Antibody Fv design against a Microbacterium paludicola pilus assembly protein

The target was a pilus assembly protein from Microbacterium paludicola, possibly a single domain of it. The site spanned a loop, the helix following it and a nearby strand. All structures and effects were computed, not measured, with each outcome drawn from a comparison of predicted interfaces.

Target: MFFLVVLTILQAAVYLHGYNLAQAAAAVAVEETRLYDGGTGDGYAAASSTAAKSGGMLNNISVNVSRSATQVSATVTGDVPLLVPGMNLTVTGTASGPVERWVD

Starting design: VH: QVQLVESGPALVKPTQTLTLTCSFSGFSLSTSRFAASWIRQPPGKALEWLALIFVHGVESYSSSLKTRLTISKDTSKSQVVLTMTNMDPVDTATYYCARRFNGGGGSDGGFDLWGRGTLVTVSS VL: QPVLTQPPSASGTPGQRVTISCSGSSSDFGKYDVSWYQQVPGTAPKLLIYGNDKRPSGVPDRFSGSKSATSASLAISGLQSEDEADYYCAAAYGGRGYYYVFGGGTKLTVL

This is the structural model for those sequences.
Amino acid sequence: MFFLVVLTILQAAVYLHGYNLAQAAAAVAVEETRLYDGGTGDGYAAASSTAAKSGGMLNNISVNVSRSATQVSATVTGDVPLLVPGMNLTVTGTASGPVERWVD
Amino acid sequence: QVQLVESGPALVKPTQTLTLTCSFSGFSLSTSRFAASWIRQPPGKALEWLALIFVHGVESYSSSLKTRLTISKDTSKSQVVLTMTNMDPVDTATYYCARRFNGGGGSDGGFDLWGRGTLVTVSS
Amino acid sequence: QPVLTQPPSASGTPGQRVTISCSGSSSDFGKYDVSWYQQVPGTAPKLLIYGNDKRPSGVPDRFSGSKSATSASLAISGLQSEDEADYYCAAAYGGRGYYYVFGGGTKLTVL
């Protein structure tokens, strides 16, 4: 009973940390790609670098960045370690935002 | 003054590993706006993209060749290195080093700077 | 992997306008930028068009590009004998990873 509760709390903390990392990576991809002088390759590189932080906390990282004339979107997925052997949990970070315009 | 120069062996035997070096001058791969790429062209055939490396060290490879390719950079030497394993006569081509830039205006650019290429012959 | 299809050849006479097409095989082709390259035989390729329709400095304005959801086009107006070369399209895909694909090339002959 006691050990299962502790493992559950630790697993929740690991999941939240992985989710925050994936979400941060998606946000960075959008910020780089939405810039007036940014492109999807720049967003991909920034998100890939960000998602790899924390000593490889996330495994099997997948980064998708797209840009239309008005919108940028990004999706970052990765697996966090399970404290219970035999499975991995997948986290997904998403972000979107408008393409930056230089007006006035 | 801005240039890319490819170097490596002109002749490789089948099954050997090819190592090509791209030396660049007049610009830095330490900015997030540039990346280095390798593209090849068999004699009389189309261009084929091989690999790309960003300033952050993020790598990307052609899906058909990814098991045979490794790209790396040495920023201190202004060099990018391509390694291709298990060479075959069909890999005979001119190998180009190229710079990718981001294009500005919300677009992906292209390869705005190319080396002169180096011919690599794989003979049986 | 997506494929970019170009006609193997095209021709025109001096002063004419010629277009070269580049068709994408994937349904998401319209999301990604196309670039165009000129290659005079025996030399390295040269960038003509990036971002579908933008010219780098030093490229004459008689070269122009356009893009639709399924295809891209390079147009050369005021055709000159020095335009005889091979032309390649390329697209930067970012939907799953990041990678480039080149078209098969088009040999332009100036008659």
């Amino acid at each position: 009973m006691f050990f299962l509760v502790v493992l559950t709390i630790l697993q929740a903390a690991v999941y939240l940390h992985g989710y925050n990392l994936a979400q941060a990576a998606a946000a960075v991809a959008v910020e780089e790609t939405r810039l007036y002088d940014g492109g999807t390759g720049d967003g991909y590189a920034a998100a890939s670098s960000t998602a790899a932080k924390s000593g490889g906390m996330l495994n099997n990282i997948s980064v998708n960045v797209s840009r239309s004339a008005t919108q940028v979107s990004a999706t970052v997925t990765g697996d966090v370690p399970l404290l219970v052997p035999g499975m991995n949990l997948t986290v997904t970070g998403t972000a979107s935002g408008p393409v930056e315009r230089w007006v006035d | 003054q801005v240039q890319l120069v490819e170097s490596g062996p002109a002749l490789v035997k089948p099954t050997q590993t090819l190592t090509l070096t791209c030396s660049f001058s007049g610009f830095s791969l330490s900015t997030s706006r540039f990346a280095a790429s390798w593209i090849r062209q068999p004699p009389g055939k189309a261009l084929e993209w091989l690999a790309l490396i960003f300033v952050h060290g993020v790598e990307s490879y052609s899906s058909s060749l990814k098991t045979r390719l490794t790209i790396s950079k040495d920023t201190s030497k202004s060099q990018v290195v391509l390694t291709m394993t298990n060479m075959d006569p069909v890999d005979t081509a001119t190998y180009y080093c190229a710079r990718r830039f981001n294009g500005g205006g919300g677009s992906d650019g292209g390869f705005d700077l190319w080396g002169r290429g180096t011919l690599v012959t794989v003979s049986s | 992997q997506p494929v970019l299809t170009q006609p193997p050849s095209a021709s025109g006479t001096p002063g004419q306008r010629v277009t070269i097409s580049c068709s994408g095989s994937s349904s998401d082709f319209g999301k990604y930028d196309v670039s165009w390259y000129q290659q005079v035989p025996g030399t390295a390729p040269k960038l003509l068009i990036y971002g579908n329709d933008k010219r780098p400095s030093g490229v004459p304005d008689r070269f122009s590009g356009s893009k639709s959801a399924t295809s891209a086009s390079l147009a050369i107006s005021g055709l000159q004998s020095e335009d005889e070369a091979d032309y390649y399209c390329a697209a930067a895909y970012g939907g799953r990873g990041y990678y480039y694909v080149f078209g098969g090339g088009t040999k332009l002959t100036v008659l």

Numbering is sequential along each chain. Binder residues carry VH or VL, which covers a whole slash-joined group, and all others are the target's. The site's acidic residues were E32, D37 and D42, while Y36, Y44, A45 and V65 offered nonpolar surface. The starting Fv served as the first working design.

Trial 1 was VH S32T/V58T/S107T. VH V58 had rested against A45 and S48, while VH S32 grazed D42 and VH S107 grazed G38 and G39. The variant's predicted binding fell far below the working design's. No reliable pose emerged. Threonine may have put a hydroxyl where a methyl suited A45, though any of the edits could have been responsible.

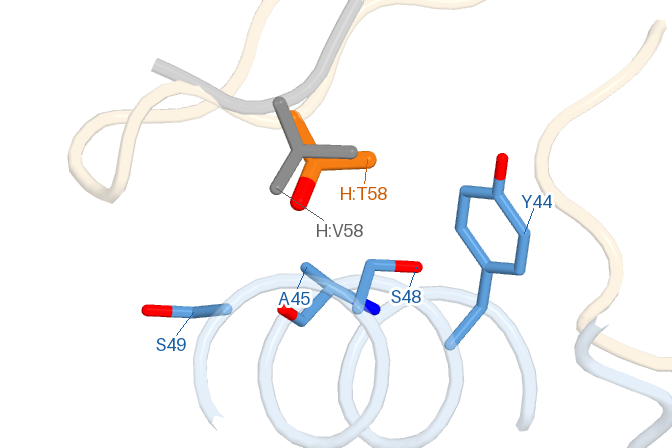
VH V58T overlaid on the earlier pose near A45 and S48, with the old side chain gray, the new one orange and target residues blue. The close-ups each come from a single predicted structure, whose polar contacts are dashed; only those that persist from model to model count as bonds in the text.

Trial 2 was VH R33K/F54A/R100K/D108E. Both arginines had formed salt bridges with D42, and VH R33 also with D37. VH F54 lay on G41, Y44 and A45, and VH D108 hydrogen-bonded to T40 and G41. These edits hurt predicted binding badly. The complex could not be modelled with confidence. Charges were conserved, so the likelier causes were altered hydrogen-bond geometry and the missing aromatic ring.

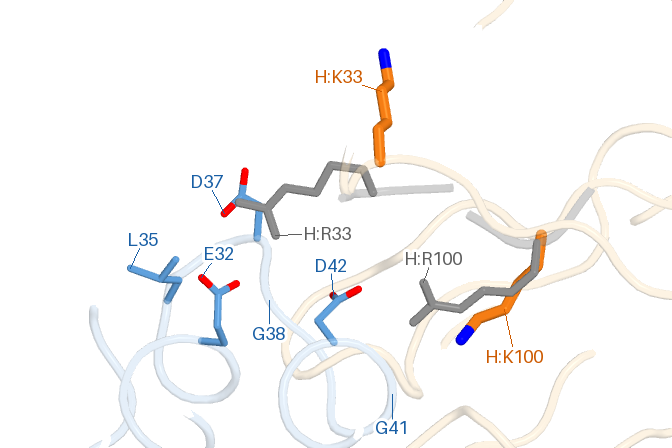
VH R33K/R100K overlaid on the earlier pose near E32, D37 and D42.

Trial 3 combined VH F54A/G105A with VL G94N. VH F54 had covered the helix, VH G105 shared a backbone hydrogen bond with Y36, and VL G94 brushed N64. The change was very damaging to modelled binding. Again the pose was uncertain. Alanine may have left the helix uncovered or restricted a turn that needed glycine.

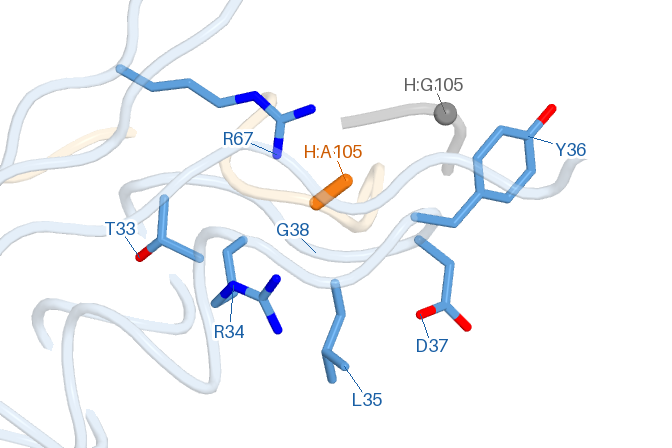
VH G105A overlaid on the earlier pose beside Y36 and D37.

Trial 4 combined VH G104P with VL Y32L/G94L. The old contacts were all faint: VH G104 with Y36 and D37, VL Y32 with V65, and VL G94 with N64. The variant behaved as a greatly improved binder in the prediction and became the working design. VH P104 packed against Y36 and VL L94 against Y44 and V65, while VL L32 made no lasting contact. VH H56 gained contact with A46, and VH G106 lost a hydrogen bond to R67. Burying nonpolar surface where glycines had offered little probably helped, and proline may have stiffened CDR-H3.

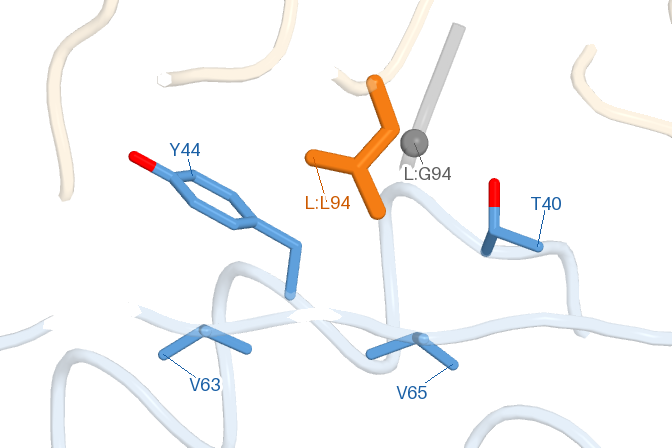
VL G94L among T40, Y44, V63 and V65.

Trial 5 combined VH R100E/F101V/G106T with VL Y93G. VH R100 had paired with D42 and VH G106 with the Y36 backbone, while VH F101 and VL Y93 had no stable target contact. Under these edits, predicted binding was far worse. Both interactions disappeared. Glutamate was probably unwelcome near the acidic D42, and removing the aromatic rings may have loosened the binder's own loops.

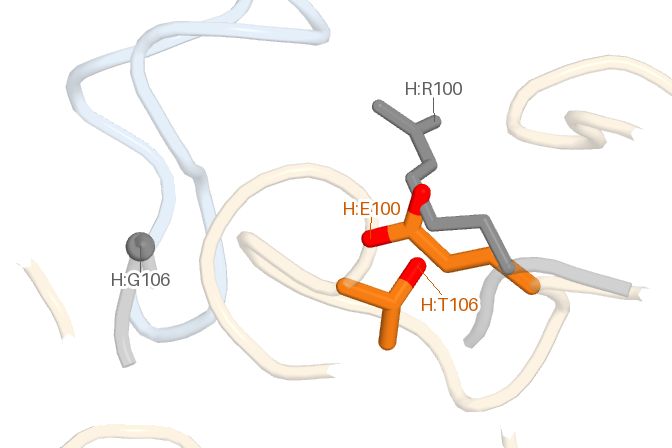
VH R100E/G106T, with the old binder laid onto the new pose and no target residue close enough to draw.

Trial 6 combined VH V55P/P104G with VL L94V. VH V55 had made no regular contact, VH P104 lay against Y36, and VL L94 spanned Y44 and V65. Relative to the working design, the variant was expected to bind far worse. Glycine only skimmed the target loop, valine reached Y44 but not V65, and VH H56 lost A46 and S49. New hydrogen bonds from VH G106 to G38 and R67 replaced its bond to Y36. The result fitted a need for the nonpolar contacts added in trial 4.

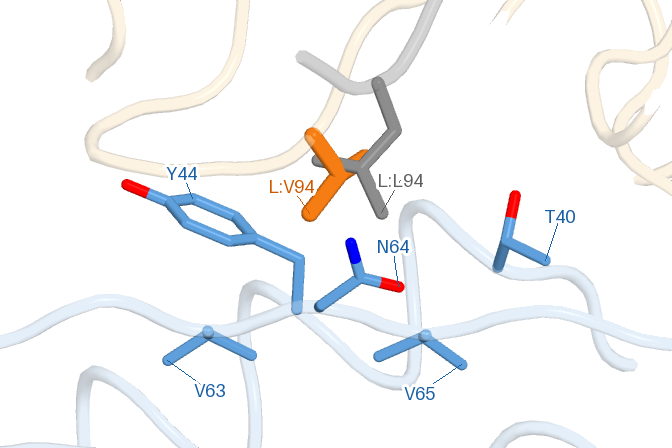
VL L94V near Y44 and V65.

Trial 7 combined VH R100K/G106L/D108E with VL L94A. VH R100 had engaged D42, VH G106 the Y36 backbone, VH D108 the G39 to G41 stretch, and VL L94 both Y44 and V65. The variant greatly underperformed the working design in predicted binding. It had no dependable pose. Alanine was presumably too short to replace leucine, and glutamate may have overshot the backbone groups that aspartate reached.

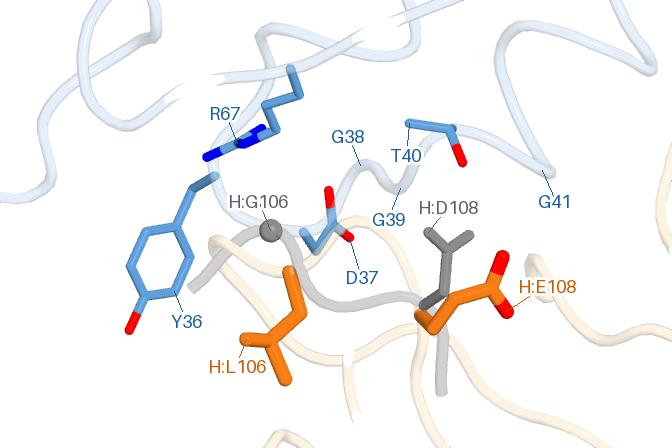
VH G106L/D108E overlaid on the earlier pose near Y36, T40 and G41.

Trial 8 combined VH F54V/G103H/S107D with VL Y98W. VH F54 and VL Y98 had shared G41, also touching A45 and Y44 respectively, while VH G103 and VH S107 skimmed the loop. This set hurt modelled binding severely. No trustworthy complex was obtained. Resizing both aromatics may have spoiled the fit around G41, and aspartate added negative charge near an acidic site.

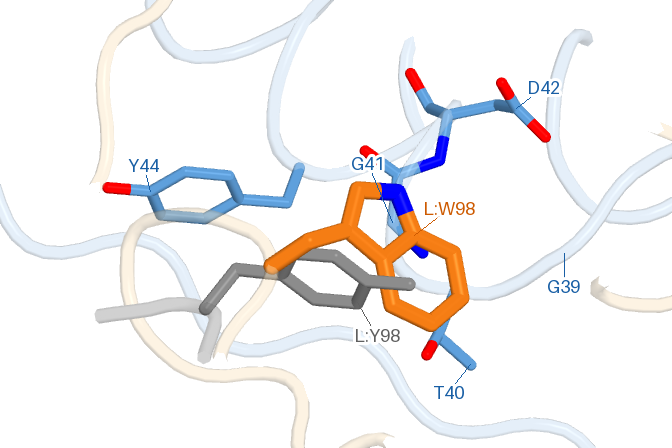
VL Y98W overlaid on the earlier pose near G41 and Y44.

Trial 9 was VH R33T/N102Q/D108N. VH R33 had formed salt bridges with E32 and D37, VH N102 hydrogen-bonded to D37 and D42, and VH D108 to T40 and G41. The change sharply reduced predicted binding. VH N108 kept the hydrogen bonds, but VH Q102 merely leaned on G39 and D42, and VH T33 hardly reached D42. Lost charge pairing and the longer amide's missing hydrogen bonds were the likely costs.

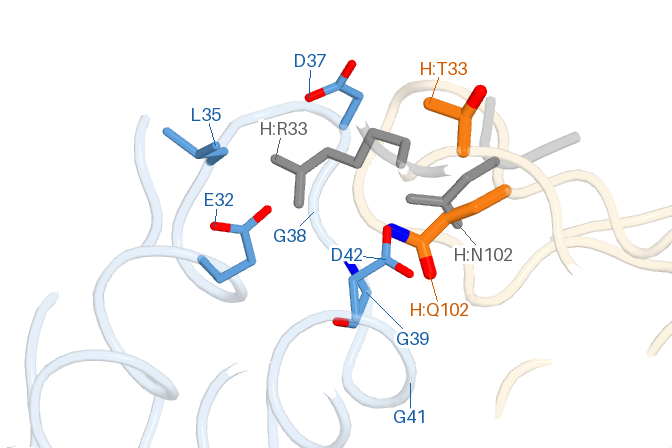
VH R33T/N102Q near E32, D37, G39 and D42.

Trial 10 combined VH R100K/G103L with VL L94Y. VH R100 had paired with D42, VH G103 brushed Y36 and D37, and VL L94 lay on Y44 and V65. The variant behaved as a weaker binder in the model. Tyrosine packed against T40 and Y44 and hydrogen-bonded to T40 and the V65 backbone. However, neither new VH residue held a contact, and VH R33 lost its packing against D37 and D42. Lysine's failure to replace arginine may have outweighed the gains.

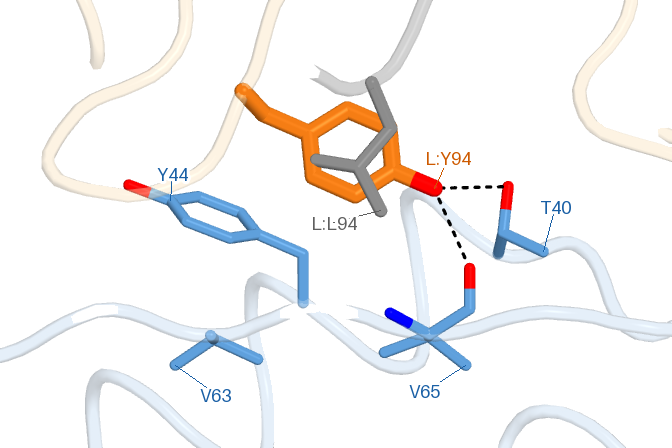
VL L94Y near T40, Y44 and V65.

Trial 11 was VH F54Y/V58P/G103A/G106D. VH F54 and VH V58 had covered the helix from G41 to S49, VH G103 grazed the loop, and VH G106 bonded to the Y36 backbone. With these edits, computed binding was much worse. The pose was unreliable. Proline may have distorted CDR-H2, and the added hydroxyl or negative charge may also have fitted poorly.

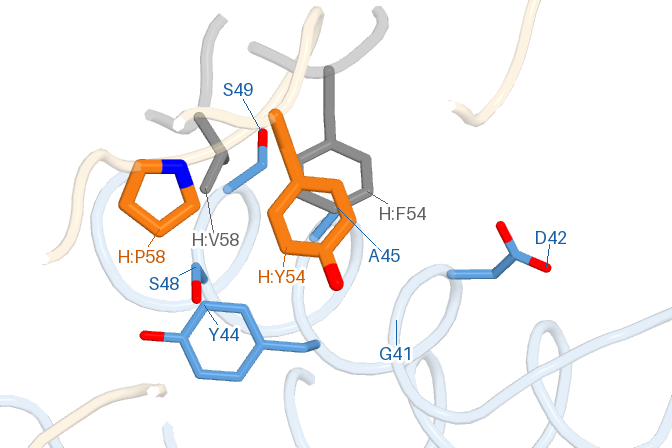
VH F54Y/V58P near G41, Y44, A45 and S48.

Trial 12 was VH R33P/V58F/G105I. VH R33 had paired with E32 and D37, VH V58 touched A45, S48 and S49, and VH G105 bonded to the Y36 backbone. Against the working design, the variant was predicted to bind far more weakly. Phenylalanine packed against Y44, A45 and S48, but proline scarcely touched D37, and the VH I105 backbone bonded to R67 instead of Y36. VH R100 also lost D42. New backbone bonds elsewhere apparently could not offset the lost salt bridges.

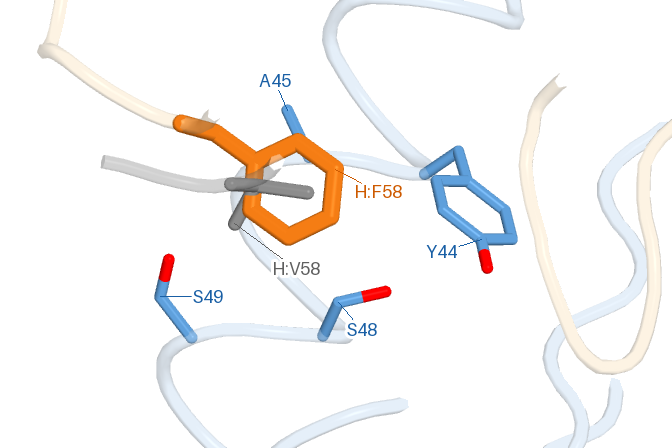
VH V58F near Y44, A45 and S48.

Trial 13 combined VH G106N with VL G97F/Y98F. VH G106 had bonded to the Y36 backbone, VL G97 grazed Y44, and VL Y98 lay on G41 and Y44. The variant's modelled binding trailed the working design's. All these contacts survived, and asparagine added packing against R67. VH R33 lost packing against D42 and VH H56 against S49, but the contacts did not clearly explain the decline.

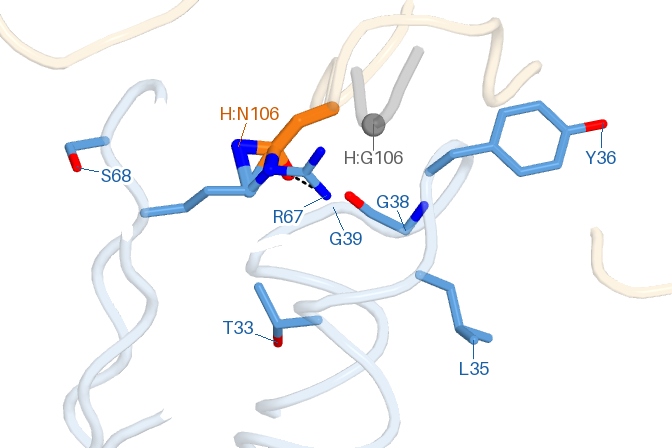
VH G106N near Y36 and R67.

Trial 14 combined VH S32R/H56N/G106T with VL L94F. VH S32 had held no contact, VH H56 touched A45, A46 and S49, VH G106 bonded to Y36, and VL L94 lay on Y44 and V65. These edits helped predicted binding and were carried into the working design. VH R32 formed a salt bridge with E32, VH N56 hydrogen-bonded to the A45 backbone, and VL F94 spread across T40, Y44, N64 and V65. VH T106 gave up the Y36 bond. Added charge pairing and broader packing plausibly outweighed that loss, though no edit was tested alone.

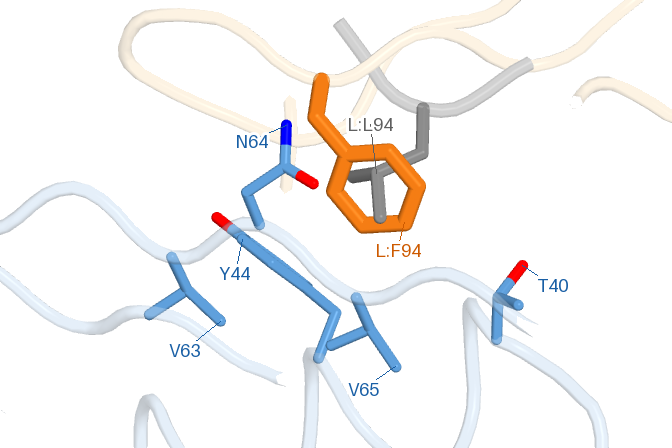
VL L94F among T40, Y44, N64 and V65.

Trial 15 combined VH G105I with VL R96S/Y98H. VH G105 had bonded to the Y36 backbone, VL R96 brushed N60 and I61, and VL Y98 covered G41 and Y44. The change was strongly unfavorable for computed binding. Isoleucine made no lasting contact, and histidine kept only Y44. The VL S96 backbone bonded to N64, but VL F94 slipped off N64 and V65, and VH R33 lost E32. As in trial 12, a branched residue seemed unable to preserve glycine's bond to Y36.

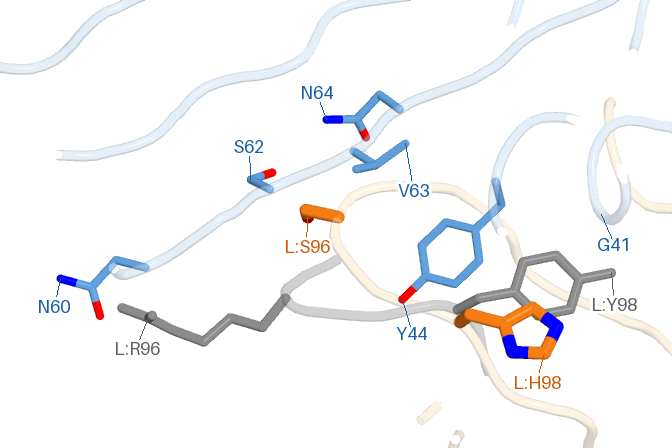
VL R96S/Y98H near G41, Y44, N60 and N64.

Trial 16 combined VH R32S/V55P with VL D28N/F94A. VH R32 had paired with E32, VL F94 spanned helix and strand, and the other two held no contact. The variant behaved as a poorer binder in the prediction. Serine lost the salt bridge, and alanine only grazed V63 and N64. Those losses were the probable cause, despite a new backbone bond between VL G95 and V63.

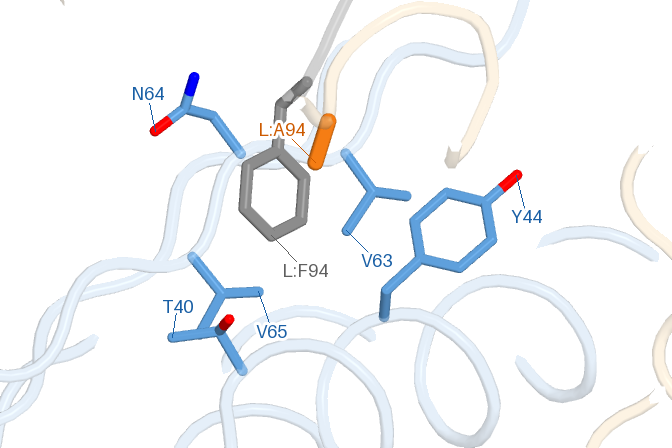
VL F94A near Y44, V63, N64 and V65.

Trial 17 combined VH R33D/N56Y with VL F94Y. VH R33 had engaged E32, D37 and D42, VH N56 the A45 backbone, and VL F94 both helix and strand. Under these edits, expected binding was far worse. The pose shifted. VH D33 hardly touched D42, which VH R32 now paired with. VH Y56 packed along the helix without the hydrogen bond, and VL Y94 touched only G41 and Y44. Repulsion between aspartate and the acidic cluster probably drove the shift.

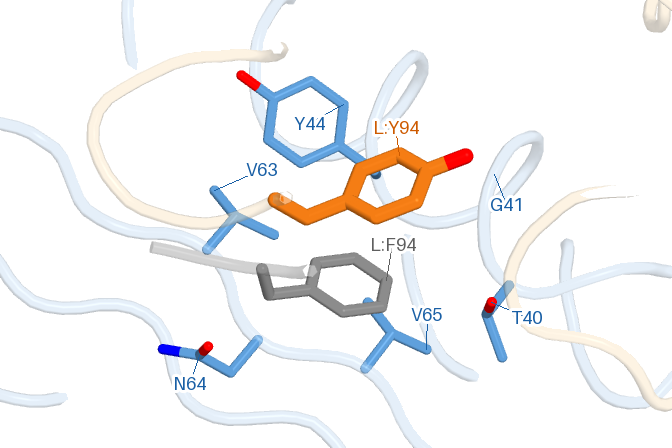
VL F94Y near G41, Y44 and V65.

Trial 18 was VH F54Y/N56Y/T106P/S107P. VH F54 and VH N56 had engaged the helix around A45, VH T106 skimmed the loop, and VH S107 bonded to the T40 backbone. Relative to the working design, predicted binding was much weaker. No convincing pose was found. Consecutive prolines, which lack backbone NH groups, may have reshaped CDR-H3, and the tyrosines may have crowded the helix.

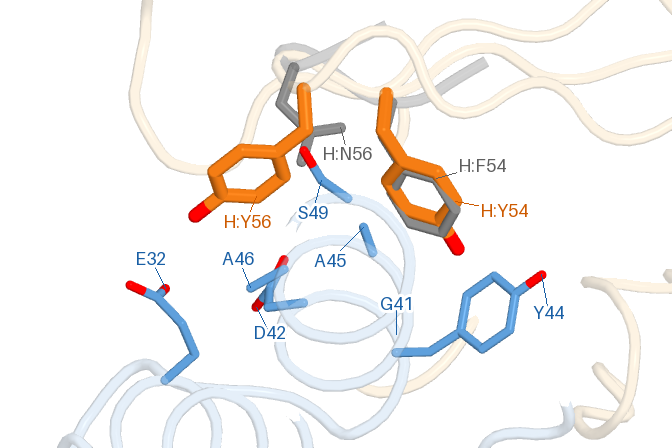
VH F54Y/N56Y overlaid on the earlier pose near G41, Y44 and A45.

The best design overall came from trial 14 and differed from the start by VH S32R/H56N/G104P/G106T and VL Y32L/G94F. It was predicted to bind far better than the start, with a confidently modelled interface.

Final design: VH: QVQLVESGPALVKPTQTLTLTCSFSGFSLSTRRFAASWIRQPPGKALEWLALIFVNGVESYSSSLKTRLTISKDTSKSQVVLTMTNMDPVDTATYYCARRFNGPGTSDGGFDLWGRGTLVTVSS VL: QPVLTQPPSASGTPGQRVTISCSGSSSDFGKLDVSWYQQVPGTAPKLLIYGNDKRPSGVPDRFSGSKSATSASLAISGLQSEDEADYYCAAAYFGRGYYYVFGGGTKLTVL

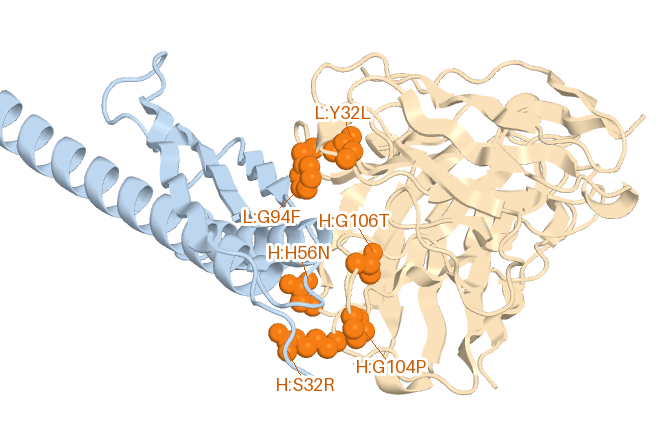
The final complex, with the target pale blue, the binder pale orange and side chains that differ from the start as orange spheres.

Edits always came in groups, so preferences at single positions remained inferences. The predictions favored arginines at VH 32, 33 and 100, facing the acidic E32, D37 and D42. They also favored nonpolar cover for the helix from VH F54, VH V58 and VL Y98, and a large nonpolar residue at VL 94 joining Y44 to V65, with phenylalanine covering more than leucine. Along the loop, the favored arrangement had VH P104 against Y36 and backbone hydrogen bonds from VH G105 to Y36 and from VH S107 to T40. Short amides at VH N56 and VH N102 bonded to the backbones of A45 and D37.

The predictions argued against acidic residues facing the acidic cluster, lysine in place of arginine at VH 33 or 100, small side chains at VL 94, and replacing VH F54, VH G105 or VL Y98. New contacts elsewhere generally did not rescue variants that had lost the central salt bridges or the packing between helix and strand.